A tyrosine on one of the target's helices marked this site, flanked by a helix bearing methionines and charged side chains and, further along, a cluster of loops. The target was a SIR2 family NAD-dependent protein deacylase from Blautia. All structures and binding outcomes described here were computed, and none was measured.

Target sequence: MGITEKKLEVLQRMLDESTYTVALCGSGVVKECGQRTLKAPQMAYEVEEQYGVSPEEMFTTVYYHNRTAQFFEFYREEILKKLAKVTETAKALKKMETAGKLQCIIDSNIYQQMKCGGCNNVIALHGSIYENTCPHCGREYSMEYIRDSEKIPRCESCGTVIRPGVKLFGEMMNSMIMSEASRQIEQADVLLLLGTSIGSEVYSKYLNYFEGRYLILIHKERQFLDERADLLILEEPRKVLEKLKF

Starting minibinder, 64 residues: SRERKERNRRFREVLQEFYAKNGSITREEGISLAKDFARENGLTQSQLEELLDLVSIPVPFPSL

Modelled complex:
């Protein structure tokens, strides 16, 4: 199941030879440290039992607007109060960034683990739990402000309900973020997929912009279209990246 | 290829210029910019659809 010495040598050489490396991070990089995601069966069971609807229905703009108190109860209790430790992947990516071997990280997760681990050049594709604002006056609020609130968190200045900085299902992505992500992928000599796949609903359209030398996949379970990678390693990203030398 | 990269670069410049002037780009504005660019440059429908991916992708259910 783990990485072979030969695959590690190939990975190391591809990264060393790369002129511009971009990493795409999916849910696998947060699952490796125990983060429950919205698709986790255990979360779905608990949420449906308590709220009568699925997490996917709750994490929508419709539910946020129509059942605001229940949205924030779910958000606090199932997400903000149950954050996992920062993955070792974030530490490894920071080392690569510092060594000049990683130019950009595109992260579809909402937990900002890559920035929390010290990485600087991160595109938060779906926003983050840390960047919250009052939609009326723009005042910023911490994750802790929402986590520690009761019922419905409101702006201290104007009383408006706080809009969490995360993107909700079905909400339109920011076109400037999408433009920058696609530009980074077009520049990539090596594209490194961590905890996601070529067939990912999130990343598959962005992969059309990749015209570089090597597409590398690191994820634990075999996935659809894995045979299209130039290098496939079936293992947790943290266990692979820790073995790299810079 | 090279023509595709240059087309994408030029369209990104269109987006950047619009954003610099207006402070934001709505979905409808992004679609309009893509359609105008496609018409002005004689793009195929497939080429237009690639540009639309830059301005009109919703967050996929169940991406989180």
């Amino acid at each position: 199941m783990g990485i072979t010495e030969k695959k590690l040598e190939v990975l190391q050489r591809m990264l060393d030879e790369s002129t511009y490396t971009v990493a795409l991070c999916g849910s696998g990089v947060v699952k490796e440290c125990g983060q429950r995601t919205l698709k986790a069966p255990q979360m779905a069971y608990e949420v449906e039992e308590q709220y009568g609807v699925s997490p996917e229905e709750m994490f929508t703009t419709v539910y946020y607007h129509n059942r605001t108190a229940q949205f924030f109860e779910f958000y606090r209790e199932e997400i903000l109060k149950k954050l996992a430790k920062v993955t070792e992947t974030a530490k490894a990516l920071k080392k690569m960034e510092t060594a000049g071997k990683l130019q950009c990280i595109i992260d579809s997760n909402i937990y900002q683990q890559m920035k929390c681990g010290g990485c600087n050049n991160v595109i938060a594709l779906h926003g983050s739990i840390y960047e919250n604002t009052c939609p009326h006056c723009g005042r910023e609020y911490s994750m802790e402000y929402i986590r520690d609130s009761e019922k419905i968190p409101r702006c201290e200045s104007c009383g408006t309900v706080i809009r969490p900085g995360v993107k909700l299902f079905g909400e339109m992505m920011n076109s400037m973020i999408m433009s920058e992500a696609s530009r980074q992928i077009e520049q990539a000599d090596v594209l490194l997929l961590l905890g996601t796949s070529i067939g990912s609903e999130v990343y598959s359209k962005y992969l059309n912009y990749f015209e570089g030398r090597y597409l590398i996949l690191i994820h634990k379970e075999r996935q659809f279209l894995d045979e299209r990678a130039d290098l496939l390693i079936l293992e947790e990203p943290r266990k692979v990246l820790e073995k790299l030398k810079f | 290829s090279r023509e595709r990269k240059e087309r994408n670069r030029r369209f990104r410049e269109v987006l950047q210029e619009f954003y610099a002037k207006n402070g934001s780009i709505t979905r409808e504005e992004g679609i309009s910019l893509a359609k105008d660019f496609a018409r002005e440059n004689g793009l195929t429908q497939s080429q237009l659809e690639e540009l639309l991916d830059l301005v009109s992708i919703p967050v996929p259910f169940p991406s989180l």

The binder's first helix lay along target Met176, Arg183, Glu186 and Glu211. Its third helix met the tyrosine, Tyr209, and its C-terminal tail ran beside target Glu171 to Met173 into the loops. Each trial mutated the best design so far, called the parent sequence.

Trial 1 made D53N in the third helix, where the aspartate formed a salt bridge with target Lys205. In silico, the variant's affinity improved over the parent sequence, and D53N was kept. Asn53 packed against the same lysine, which suggested that a neutral side chain of similar size could serve here without the charge pair.

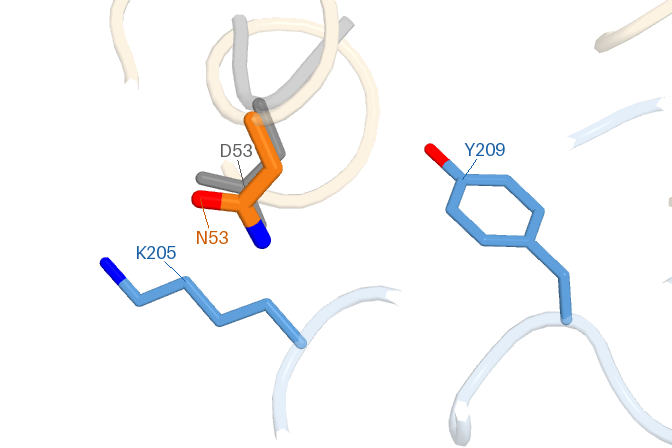
D53N beside target Lys205 and Tyr209, with the old side chain in gray, the new one in orange and target residues in blue. Here and below, any dashes link polar atoms that lie close in one sampled model; only those that persist from model to model count as bonds in the text.

Trial 2 made I25V in the loop after the first helix, where the isoleucine only grazed target Ser175 and Met176. The change was predicted to hurt binding and was set aside. The variant could not be placed reliably on the target, and trimming one methyl group from so marginal a contact did not readily explain the result.

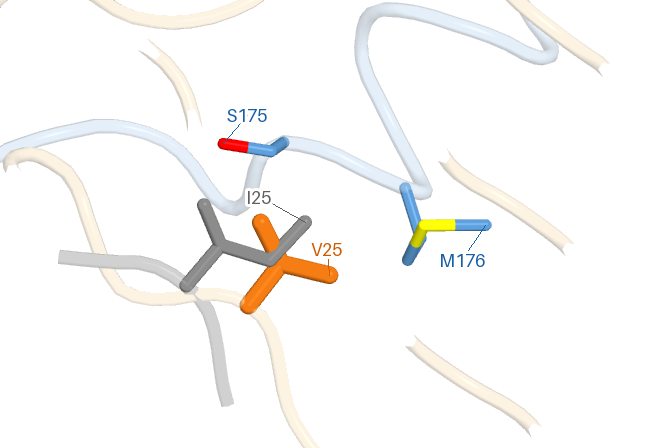
I25V near target Ser175 and Met176.

Trial 3 combined Q16E+T26P+P62Y. Gln16 in the first helix rested on target Met176, loop residue Thr26 had no lasting contact, and Pro62 in the tail lay against target Glu201. By the prediction, the set probably improved binding, and all three mutations were carried forward. Glu16 stayed on Met176, Pro26 remained clear of the target, and Tyr62 packed against target Lys39. Binder Ile25 also settled onto target Ser175, while Ser63 lost a hydrogen bond to target His126. The aromatic ring may have suited the lysine's long carbon chain, or proline may have stiffened the loop, but neither effect was isolated.

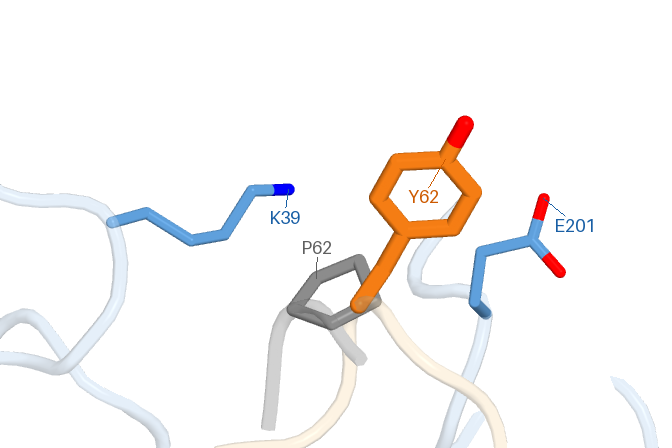
P62Y with target Lys39 and Glu201.

Trial 4 made Y19E+V59E+Y62A. Tyr19 in the first helix touched target Met176, and Tyr62 touched target Lys39. Val59 in the tail sat among target His126, Lys167, Phe169 and Met173, its backbone hydrogen bonded to that of Glu171. The modelled variant looked like a far worse binder than the parent sequence and was dropped. No dependable pose emerged. Putting charges at two largely nonpolar contacts was a plausible cause, although the loss of the Tyr62 ring could have contributed.

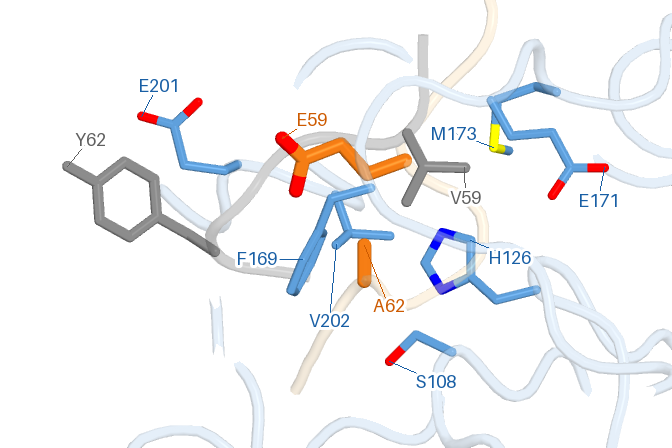
V59E and Y62A laid onto the parent's pose, with target residues including His126, Phe169, Glu171 and Met173.

Trial 5 made N8H in the first helix, where the asparagine hydrogen bonded to target Glu186 and leaned on Tyr209. Computed affinity declined steeply relative to the parent sequence, so Asn8 stayed. The variant's placement was uncertain, but an imidazole ring may have been too bulky to reproduce the amide's hydrogen bond between those two target residues.

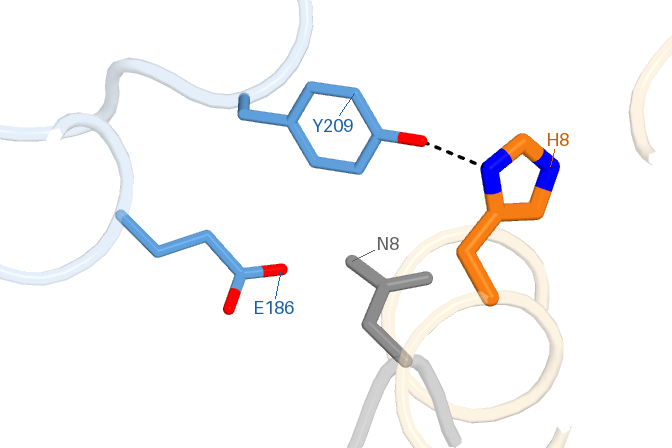
N8H with target Glu186 and Tyr209.

Trial 6 made L54P+V59I+L64F. Leu54 in the third helix lay on target Tyr209, Val59 occupied its niche by target Lys167 and Met173, and the terminal Leu64 touched target Leu38, Phe59, His126 and Phe169. The change was predicted to hurt binding badly and was rejected. The model gave no trustworthy complex. Proline could have disrupted the helix, and the two larger side chains could have crowded the tail, but these possibilities were not separated.

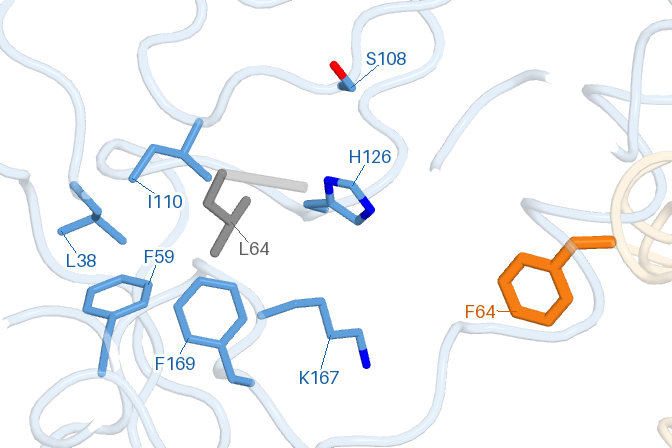
L64F laid onto the parent's pose, with target residues including Leu38, Phe59, His126 and Phe169.

Trial 7 combined I25V+R27Q+E50M. Ile25 touched target Ser175 and Met176, Arg27 in the second helix lay on target Met172, and Glu50 in the third helix met target Tyr209 through packing and a backbone hydrogen bond. In the model, the combination probably improved binding, and it became the parent sequence. Val25 kept Met176, Gln27 kept Met172, and Met50 retained both Tyr209 contacts while reaching target Asn208. Binder Val55 and Ile57 gained packing on target Ser175 and Lys205, respectively. Methionine may have suited the aromatic surface better than a carboxylate did. Since I25V alone had fared worse, the gain presumably came from its companions or the changed background.

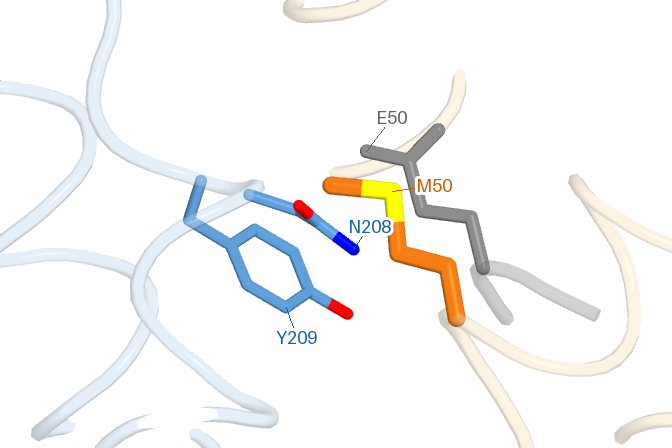
E50M with target Asn208 and Tyr209.

Trial 8 made K5R+L51D+N53H. Lys5 in the first helix lay against target Glu186 and Glu211. In the third helix, Leu51 brushed target Tyr209, while Asn53 touched target Lys205 and made a backbone hydrogen bond to Tyr206. The variant looked like a much weaker binder in the prediction and was discarded. It had no reliable pose. An aspartate in place of leucine might have destabilized the helix, though the other two mutations could not be cleared.

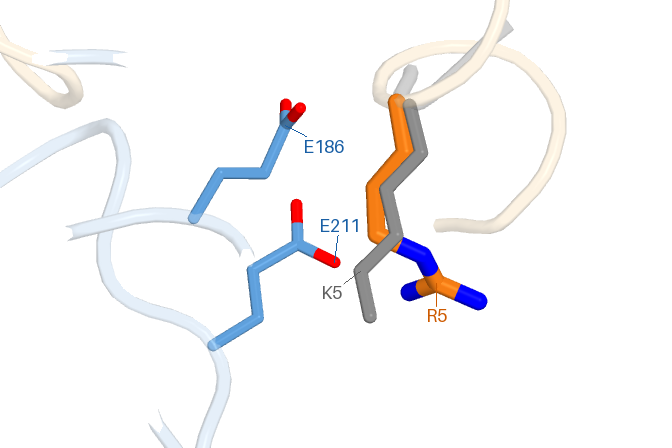
K5R laid onto the parent's pose, beside target Glu186 and Glu211.

Trial 9 made V59N. The valine by then packed against target Lys167, Leu168, Glu171 and Met173 and paired with the Glu171 backbone. In silico, affinity fell far below that of the parent sequence, and valine was retained. Asn59 preserved the backbone pairing, touched target Leu168 and Phe169, and added hydrogen bonds to the backbones of Lys167 and Leu168. However, binder Leu54, Val55 and Leu64 lost their packing on target Met178, Ser175 and Leu38, respectively. The new hydrogen bonds apparently did not repay the cost of taking an amide out of water and giving up nonpolar contact.

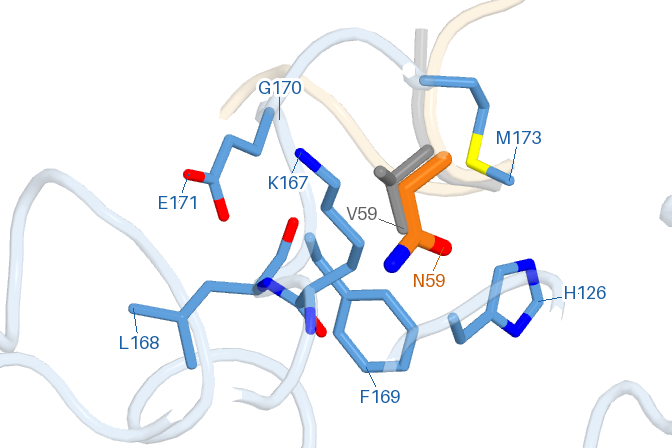
V59N among target residues including Lys167, Leu168, Phe169, Glu171 and Met173.

Trial 10 made P58H+P60E+L64Y, all in the tail. Pro58 rested on target Met172, Pro60 on target Val202, and Leu64 on target Leu38, Phe59 and His126. The change was computed to hurt binding severely and was not kept. The pose shifted, with His58 hydrogen bonding to target Ser175, Glu60 pairing with the backbone of target Met173, and Tyr64 lying on target Glu56 and Phe169. The first helix gained some contacts, but binder Asn8, Gln27 and Leu64 came off target Tyr209, Met172 and Met178, respectively. The altered tail seemed unable to fit its former seat.

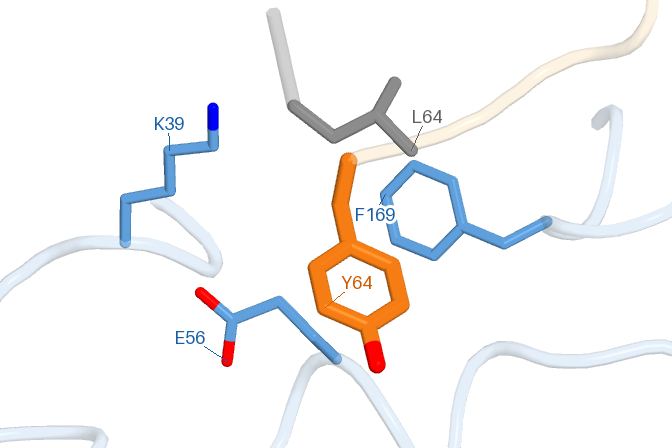
L64Y with target Lys39, Glu56 and Phe169, the old binder laid onto the new pose.

Trial 11 made N8L+V25I+Y62P. Asn8 bridged target Glu186 and Tyr209, Val25 touched target Met176, and Tyr62 packed against target Lys39 and Glu56 with a backbone hydrogen bond to the lysine. The set probably impaired binding, according to the model, and the parent sequence stood. Leu8 kept Tyr209 but lost the hydrogen bond, Ile25 touched target Ser175 and Met176, and Pro62 found no steady partner. Binder Leu54 and Pro60 gained contacts with target Ser175 and His126, respectively, while Val55 left Ser175. The losses at positions 8 and 62 were both plausible causes.

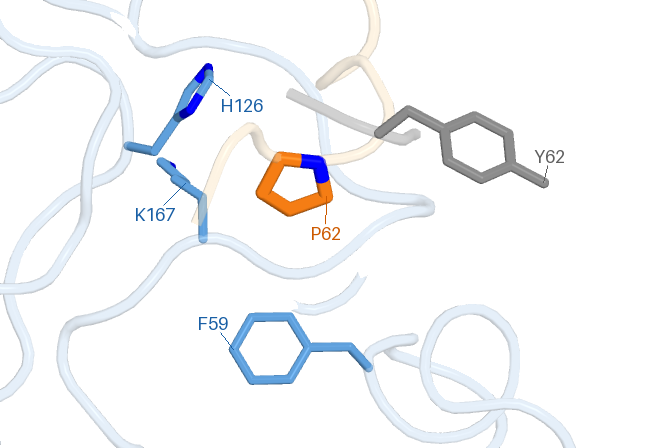
Y62P with target Phe59, His126 and Lys167, the old binder laid onto the new pose.

Trial 12 made N8S+L15F+Y62E. Asn8 and Tyr62 had the contacts just described, and Leu15 in the first helix skimmed target Met176 and Ser179. The predicted variant looked like a far poorer binder than the parent sequence and was dropped. Its position on the target was unresolved. Serine may have been too short to reach target Glu186, phenylalanine too large for its place, or Glu62 repelled by nearby target Glu56.

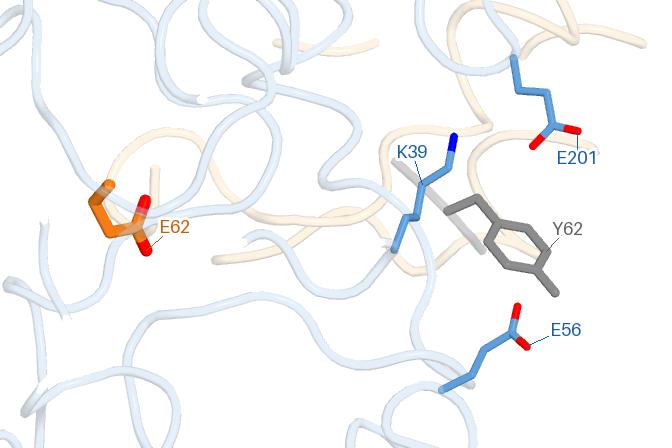
Y62E laid onto the parent's pose, with target Lys39, Glu56 and Glu201.

Trial 13 made R9E in the first helix, where the arginine had no persistent target contact. Computed affinity rose over that of the parent sequence, and R9E was kept. Glu9 formed a salt bridge with target Arg183, while binder Asn8 and Leu54 gained packing on target Glu186 and Ser182, respectively. Reversing the charge likely turned an unhelpful neighbour of Arg183 into a partner.

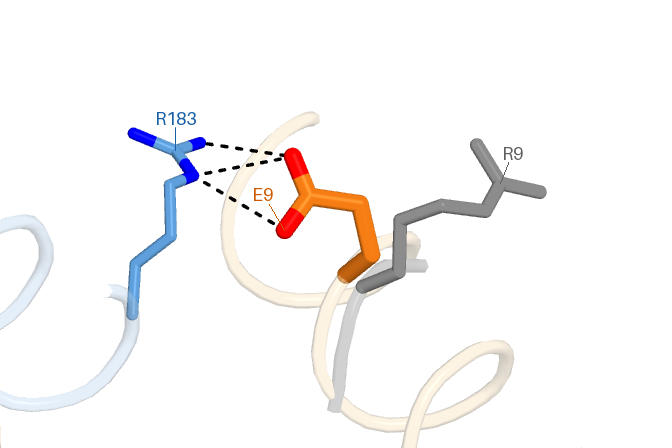
R9E with target Arg183.

Trial 14 made I57P at the start of the tail. The isoleucine packed against target Met173 and Lys205 and shared a backbone hydrogen bond with Met173. The change was expected to hurt binding, so Ile57 stayed. Pro57 still bonded to Met173 and touched target Met178 in place of Lys205. Despite new contacts from binder Arg12 and Ser56, binder Asn53 and Leu54 lost their hold on target Tyr206, and Leu54 also left target Ser182. Proline's constrained backbone may have nudged the third helix out of position.

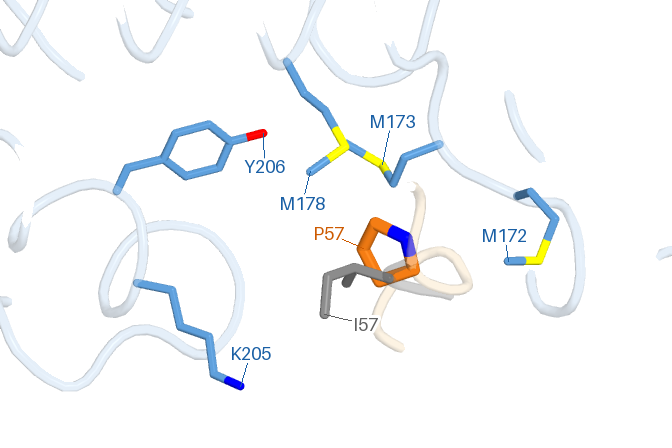
I57P with target Met172, Met173, Met178, Lys205 and Tyr206.

Trial 15 made R12Y+Q27D+P60I. Arg12 in the first helix hydrogen bonded to target Ser179 and Ser182, lay against the like-charged Arg183, and formed a salt bridge with Glu186. Gln27 touched target Met172, and Pro60 touched target Val202. By the computation, the set probably impaired binding greatly, and it was rejected. No convincing pose was found. Dismantling the arginine's polar network was a likely contributor, though R12Y was never tried alone.

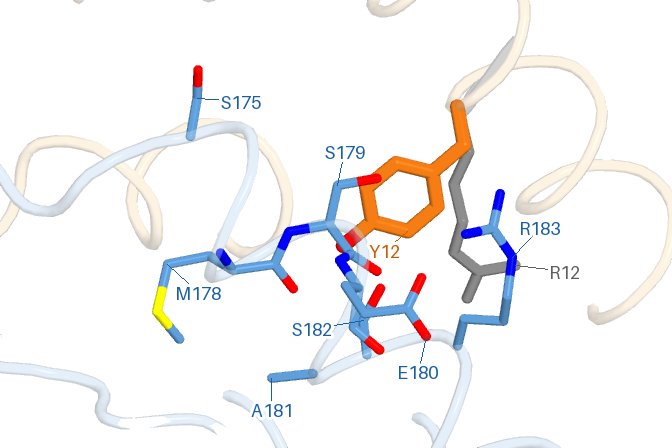
R12Y laid onto the parent's pose, with target residues including Ser179, Ser182 and Arg183.

Trial 16 made P58V in the tail, where the proline rested on target Met172. The modelled variant looked like a far worse binder than the parent sequence, and proline was retained. There was no reliable complex to inspect. Because valine is also small and nonpolar, the ring's shape or its restraint on the backbone may have mattered more than hydrophobicity.

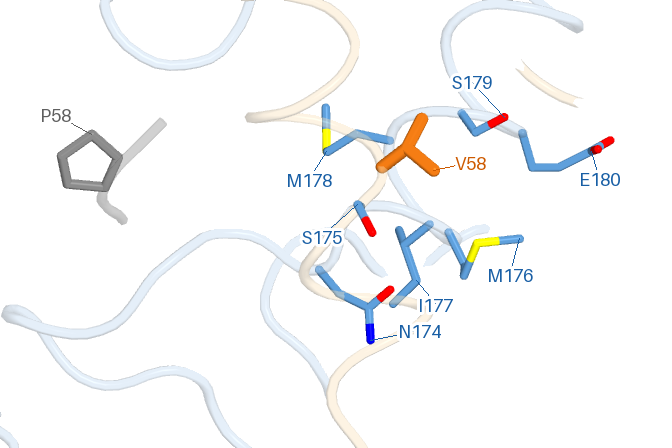
P58V laid onto the parent's pose, beside target Asn174 through Glu180.

The best design was the one from trial 13, predicted to bind far better than the start and with a confidently modelled interface. It carried R9E+Q16E+I25V+T26P+R27Q+E50M+D53N+P62Y.

Final sequence: SRERKERNERFREVLEEFYAKNGSVPQEEGISLAKDFARENGLTQSQLEMLLNLVSIPVPFYSL

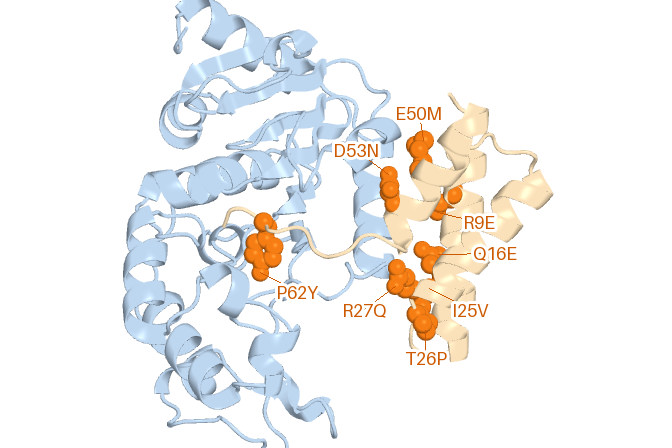
The whole final complex, with the target in pale blue, the binder in pale orange and side chains that differ from the start as orange spheres.

The predictions favored a polar face on the binder's first helix: a small amide at position 8 between target Glu186 and Tyr209, an acid at 9 for target Arg183, and probably arginine at 12 for target Ser182 and Glu186. On the third helix they favored neutral Asn53 beside target Lys205, with nonpolar Met50 and Leu54 on target Tyr209, although those two positions were only changed in combinations. In the tail they favored Ile57, Pro58 and a compact nonpolar Val59, with backbone pairing to target Glu171 and Met173, while Pro60 and Leu64 supplied further packing. Even alone, histidine at 8, proline at 57, valine at 58 and asparagine at 59 were disfavored. Combinations that put proline or aspartate in place of the third helix's Leu54 or Leu51, or an aromatic ring at 64, were also predicted to bind much less well.